Student: The surface this nanobody covers is a patch of mostly helices and loops on a zinc-ribbon domain-containing protein from Bacillota.

The target is: ELAKEWSANNVRKADEVLPTSSSRVKWVCPTCRGEYYAAIRDRKVGDDACPYCKNDKVLPGFNSLKVRQPELVEREWCYPENILIGVYPDQILESYPGQAWWKCPTCKRKYLMSVKDRLMKQKRGHVACPQCRGRRRVRSFWV

The starting binder is: QVQLQESGGGLVQPGGSLRLSCAASGTTHILYAMGWYRQAPGKERELVASIFAKGETRYAESVEGRFTISRDNVKNTLYLQMNSLKPEDTAMYYCRDLATDSWGQGTQVTVSS

In silico complex, binder last:
């Protein structure tokens, strides 16, 4: 069963190793098709081993901020400023604790806020832009 | 790259229903994150619903409770069930594969007396 998740890019074949081996080999997730390393002995049929499906690691195109929050990224992400600080929306999770530059859709001013905090503002329906905060009633956001 | 084709649009009276379909072809990749967008004349294109790999769905406030996004992974088809349609729902509707940024050609929905 687990041999079906064995990556073809491994040097050895799945039938060439013992199930108790501590060797870390490459696996392919059947859900997201992402490749990751895990020790053979730590794998069990039906386990939750894929780091991308668990949101422990980002897989671009699957669980990134860009994919999970496309409207937010398209409308508010400041690409030039964020490139300068090394933050890319397809390379971070929604839970990324680092700061990023955002553009307010109302007043058009740019501001710095952590990705985690920006999403919390959206979840709670609060105005994120510091310039606009306290000037308007907060509108409902996506659920 | 994936090819997306919408269908199911048309003319409907207010309060009516339509079911849009988006057939995906040209890839063996599983469709994990998909969205329906719409664009009314003179307006920017907006996301109205999205669905993710584990079945989580999200909706624009303007359509919540009236529209339902769903997916058939066997047929590689995305759906949008649109109920209680209003004139302001009139738009060209597009499906999008969020992972590859691929778009369909669109299907027109017109809600008019």
């Amino acid at each position: 069963e687990l041999a079906k998740e064995w990556s073809a890019n491994n040097v050895r074949k799945a039938d060439e190793v013992l199930p108790t081996s501590s060797s870390r080999v490459k696996w392919v997730c059947p859900t997201c098709r992402g490749e990751y390393y895990a020790a053979i002995r730590d794998r069990k049929v039906g386990d939750d081993a894929c780091p991308y499906c668990k949101n422990d690691k980002v897989l671009p195109g699957f669980n990134s901020l860009k994919v999970r929050q496309p409207e937010l990224v398209e409308r508010e992400w400041c690409y030039p400023e964020n490139i300068l600080i090394g933050v890319y929306p397809d390379q971070i999770l929604e839970s990324y604790p680092g700061q990023a530059w955002w553009k307010c859709p109302t007043c058009k001013r740019k501001y710095l806020m952590s990705v985690k905090d920006r999403l919390m503002k959206q979840k709670r329906g609060h105005v994120a832009c510091p310039q606009c905060r306290g000037r308007r009633r907060v509108r409902s956001f996506w659920v | 790259q994936v090819q997306l084709q919408e269908s199911g649009g048309g003319l409907v009276q207010p309060g009516g229903s339509l079911r849009l379909s988006c057939a995906a072809s040209g890839t063996t990749h599983i469709l994990y994150a998909m969205g329906w967008y719409r664009q009314a004349p003179g307006k920017e294109r907006e996301l109205v619903a999205s669905i993710f790999a584990k079945g989580e769905t999200r909706y624009a406030e303007s359509v919540e409770g009236r529209f339902t996004i769903s997916r058939d992974n066997v047929k590689n088809t995305l759906y949008l069930q649109m109920n209680s349609l209003k004139p302001e729902d009139t738009a060209m509707y597009y499906c999008r594969d969020l992972a590859t940024d691929s778009w369909g050609q669109g299907t027109q929905v017109t809600v008019s007396s």

Tutor: Every structure and outcome we discuss is computed, and none comes from an experiment. Substitutions are always in the binder, and each variant is compared with the baseline, the best design so far.

Student: What does F52->L/L98->D do?

Tutor: The predicted effect is negative. In the baseline, F52 in CDR2 rests against target V67 and R68, and L98 in CDR3 against target P70. The variant cannot be placed reliably. A charge beside proline may be costly, but either substitution could be responsible.

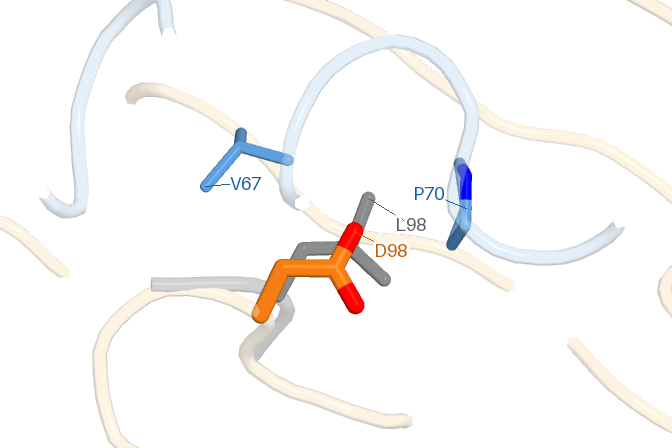
L98->D overlaid on the baseline pose, with the old side chain gray, the new one orange, and target V67 and P70 blue. Here and below, any dashes link polar atoms that lie close in one sampled model; the text counts only contacts that most of the models share.

Student: And Y32->Q, in CDR1?

Tutor: It comes out about level, so the baseline stays. Tyrosine lies against target C32 and F62, whereas glutamine hydrogen-bonds to the target backbone at T31 and C32, perhaps an even trade.

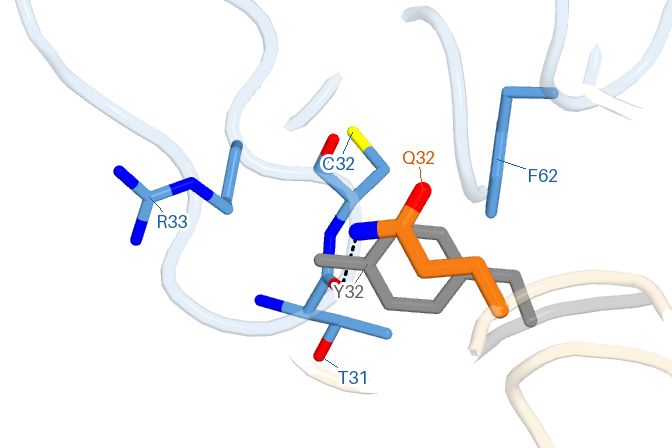
Y32->Q beside target T31, C32 and F62.

Student: What about R58->Q, in CDR2?

Tutor: It is predicted to bind more weakly. Although near the like charge of target R68, arginine hydrogen-bonds to that residue's backbone and forms a salt bridge with target E94. Glutamine yields no dependable pose, suggesting those attractions outweigh the repulsion.

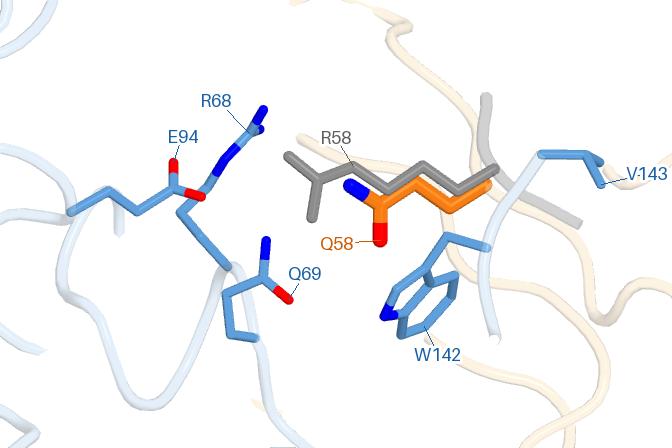
R58->Q near target R68 and E94.

Student: How does L98->F fare?

Tutor: It comes out far ahead in the prediction and becomes the baseline. Leucine touches target P70, while phenylalanine also reaches V67. Binder A33 now meets V67 too, and framework Y37 gains packing and a hydrogen bond with target E71. The broad ring probably seats the binder better on this nonpolar spot.

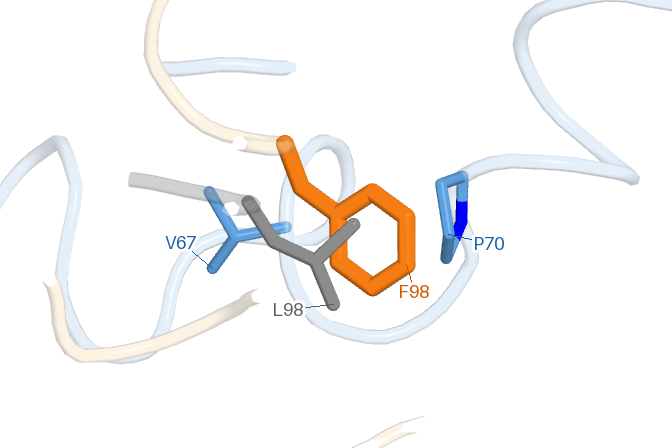
L98->F with target V67 and P70.

Student: What happens with F52->Y?

Tutor: It falls behind in the prediction, so F52 stays. Both rings lean on target R68, and the contacts don't explain the cost of the added hydroxyl.

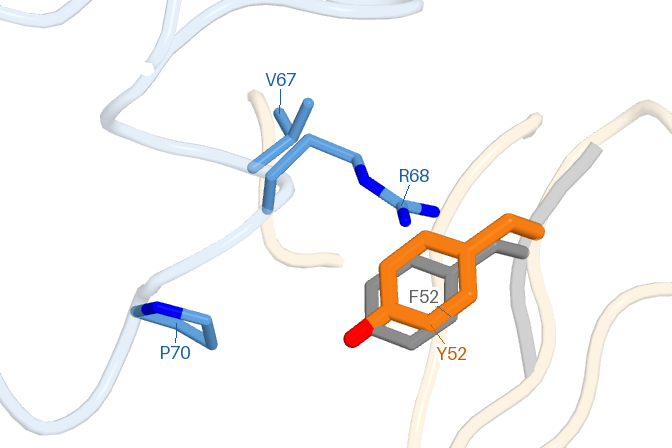
F52->Y near target V67, R68 and P70.

Student: And Y32->F/Y59->F?

Tutor: The predicted effect is positive, and both are carried forward. F32 keeps the packing against target C32 and F62, without the hydrogen bond that Y32 makes to the C32 backbone in the baseline. In CDR2, position 59 loses its backbone hydrogen bond with target V143. Lost bonds don't explain a gain, and neither substitution can be credited alone.

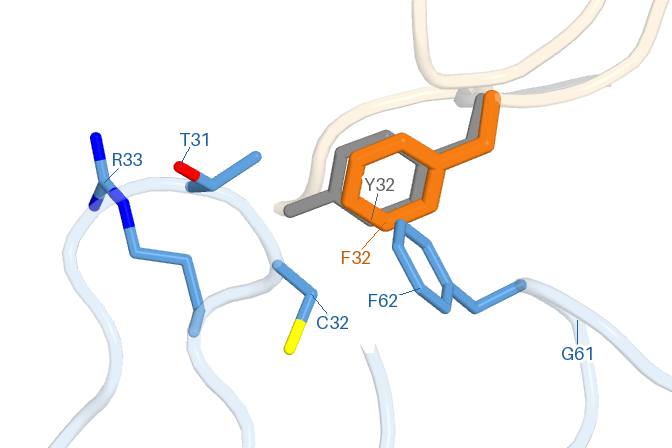
Y32->F beside target C32 and F62.

Student: What about R58->F/F59->Q?

Tutor: This variant is predicted to bind far more weakly. Position 59 has no lasting contact either way, but phenylalanine cannot replace arginine's hydrogen bond to the target R68 backbone. Binder A33 and F98 also lose touch with target V67, so the disturbance seems to spread.

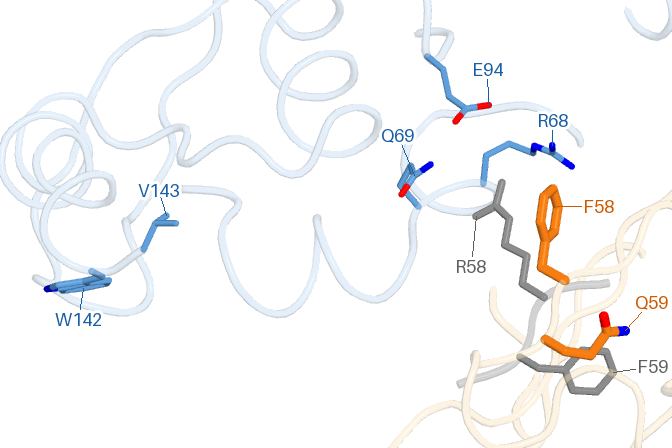
R58->F/F59->Q near target R68, E94 and V143.

Student: How about F52->A/R58->G/R96->I?

Tutor: The predicted effect is strongly negative, with no trustworthy pose. In the baseline, F52 and R58 engage target R68, while R96 in CDR3 forms salt bridges with target E71 and E74. Smaller, uncharged replacements presumably forfeit these, though their separate costs are unknown.

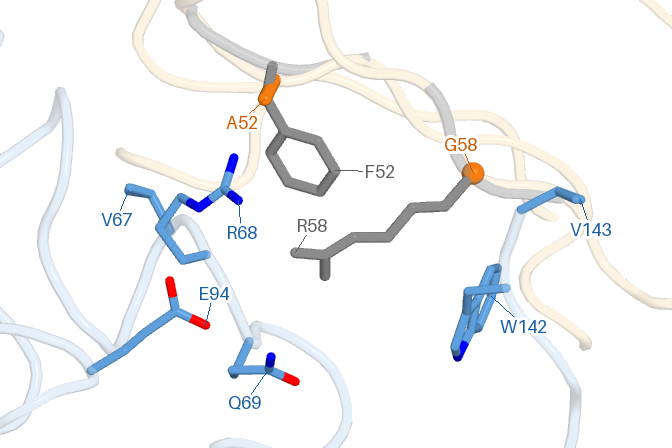
R58->G and F52->A overlaid on the baseline pose, near target V67 and R68.

Student: What does F32->L/A33->P/F59->Y do?

Tutor: It lands far behind in the prediction, and its placement is uncertain. It removes the ring lying against target C32 and F62, and puts proline where alanine meets target V67. Proline might distort CDR1, but this variant doesn't isolate that.

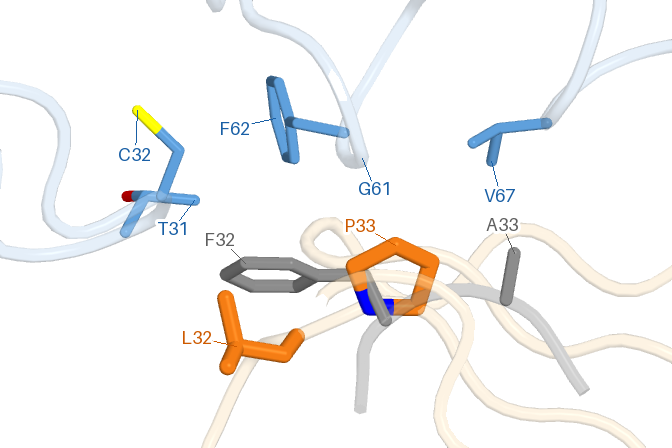
F32->L and A33->P with target C32, F62 and V67.

Student: And F98->L?

Tutor: Predicted binding is much weaker, so F98 stays. Leucine keeps target P70 but loses V67, and the contacts of binder A33 with V67 and binder Y37 with target E71 disappear. Binder F52 gains V67 and binder F59 a backbone bond to target V143, apparently without compensating.

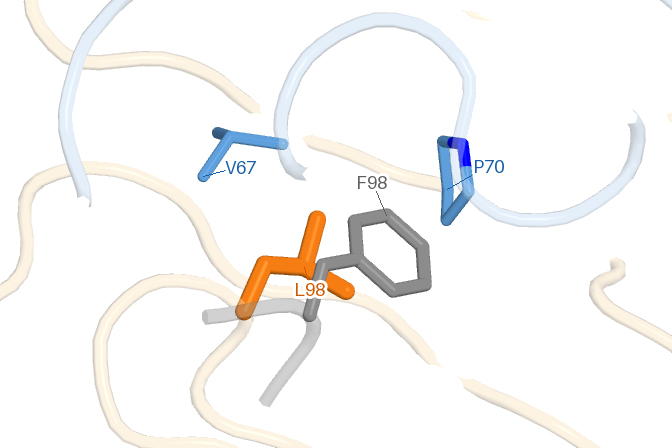
F98->L beside target V67 and P70.

Student: What happens with I30->E/R58->W/R96->H?

Tutor: It comes out far behind, with no reliable predicted pose. I30 in CDR1 only grazes target T31 and R33, whereas the arginines hold the target's R68 backbone, E71 and E74. Histidine is shorter and mostly neutral, so lost salt bridges are one plausible contributor.

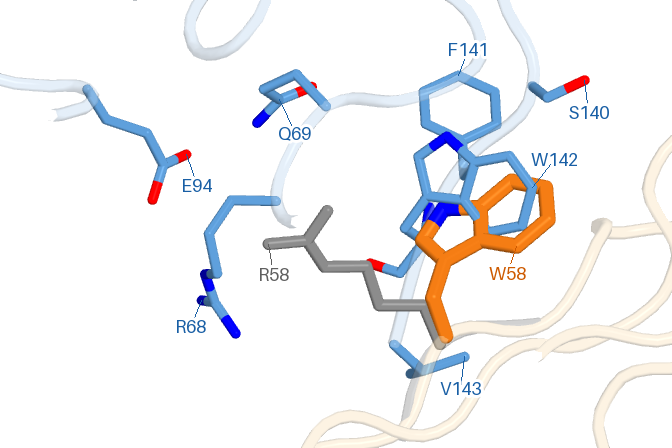
R58->W overlaid on the baseline pose, near target R68, E94 and W142.

Student: And F32->K/A33->Q?

Tutor: The predicted effect is large and negative, and the pose is unsettled. Both baseline residues meet nonpolar target side chains: C32 and F62 for the ring, V67 for alanine. Long polar replacements probably suit that surface poorly.

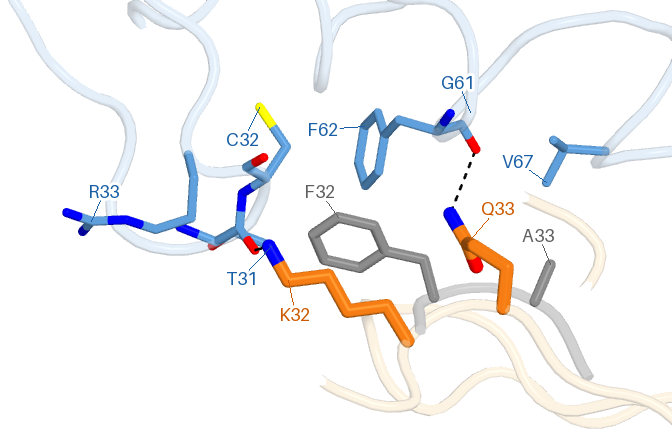
F32->K/A33->Q near target C32, F62 and V67.

Student: What about I30->P?

Tutor: The prediction is essentially unchanged, and the baseline stands. Isoleucine brushes target T31 and R33, while proline settles against R33 with no evident benefit.

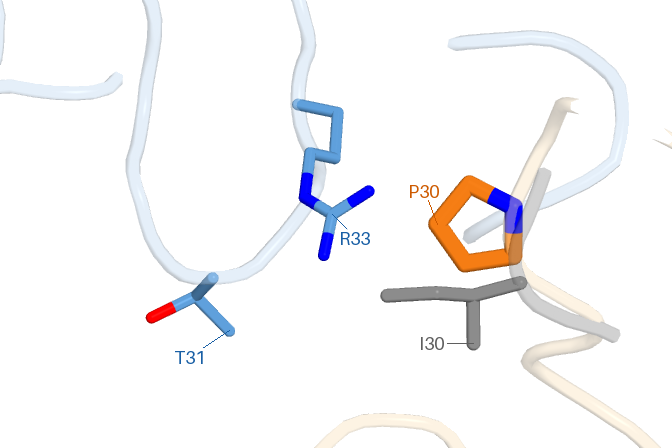
I30->P with target T31 and R33.

Student: How does H29->E/I30->P/A33->G fare?

Tutor: It is predicted to bind more tightly and becomes the baseline. P30 again meets target R33, and position 29 has no stable contact before or after. G33 only skims target V67, which binder F98 no longer contacts. Since I30->P alone is neutral, the other substitutions or the combination probably matter, but the contacts don't show how.

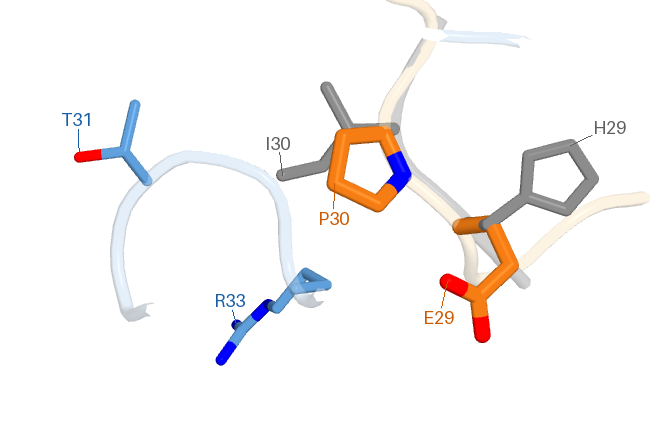
I30->P and H29->E near target T31 and R33.

Student: And F32->Y/F98->L?

Tutor: It falls far behind in the prediction. Tyrosine retains target C32 and F62, but leucine makes only glancing contact with target V67 and P70, where phenylalanine rests on P70. The binder shifts, and its A99 and D101 lose their hydrogen bond and salt bridge to target K66. New contacts with target W142 and E94 apparently cannot offset this.

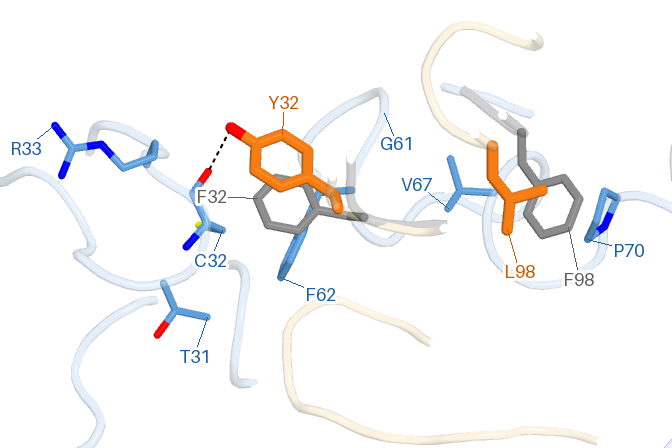
F32->Y/F98->L with target C32, F62, V67 and P70.

Student: Which design is best overall?

Tutor: The one carrying H29->E/I30->P/Y32->F/A33->G/Y59->F/L98->F. It is predicted to bind far more tightly than the start, with a confidently modelled interface.

Its sequence is: QVQLQESGGGLVQPGGSLRLSCAASGTTEPLFGMGWYRQAPGKERELVASIFAKGETRFAESVEGRFTISRDNVKNTLYLQMNSLKPEDTAMYYCRDFATDSWGQGTQVTVSS

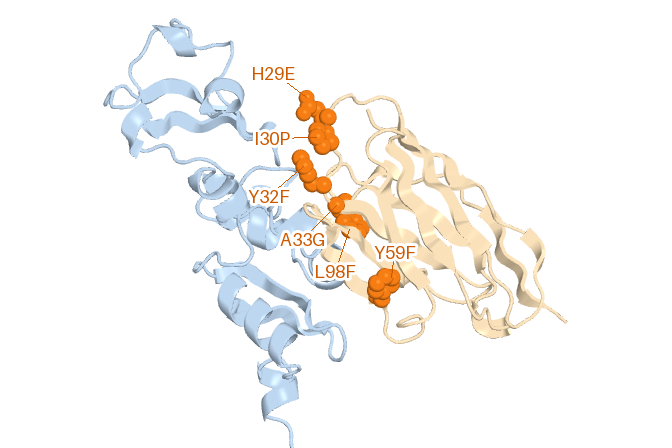
The final complex, with the target pale blue, the binder pale orange, and side chains differing from the start as orange spheres.

Student: So what does this target want from a binder?

Tutor: The predictions favor phenylalanine at binder position 98 against target P70, the clearest single gain, and at 52 against target R68. Phenylalanine also suits binder position 32, against target C32 and F62, though glutamine matches tyrosine there in the starting design.

Around these rings they favor polar partners: binder R96 for target E71 and E74, binder Y37 for E71, binder D101 for target K66, and binder E56 and R58 for the charge and backbone of target R68.

They argue against leucine at binder position 98, tyrosine at 52 and replacing R58. On the evidence of combined substitutions only, they also disfavor losing R96 or putting anything larger than alanine at 33.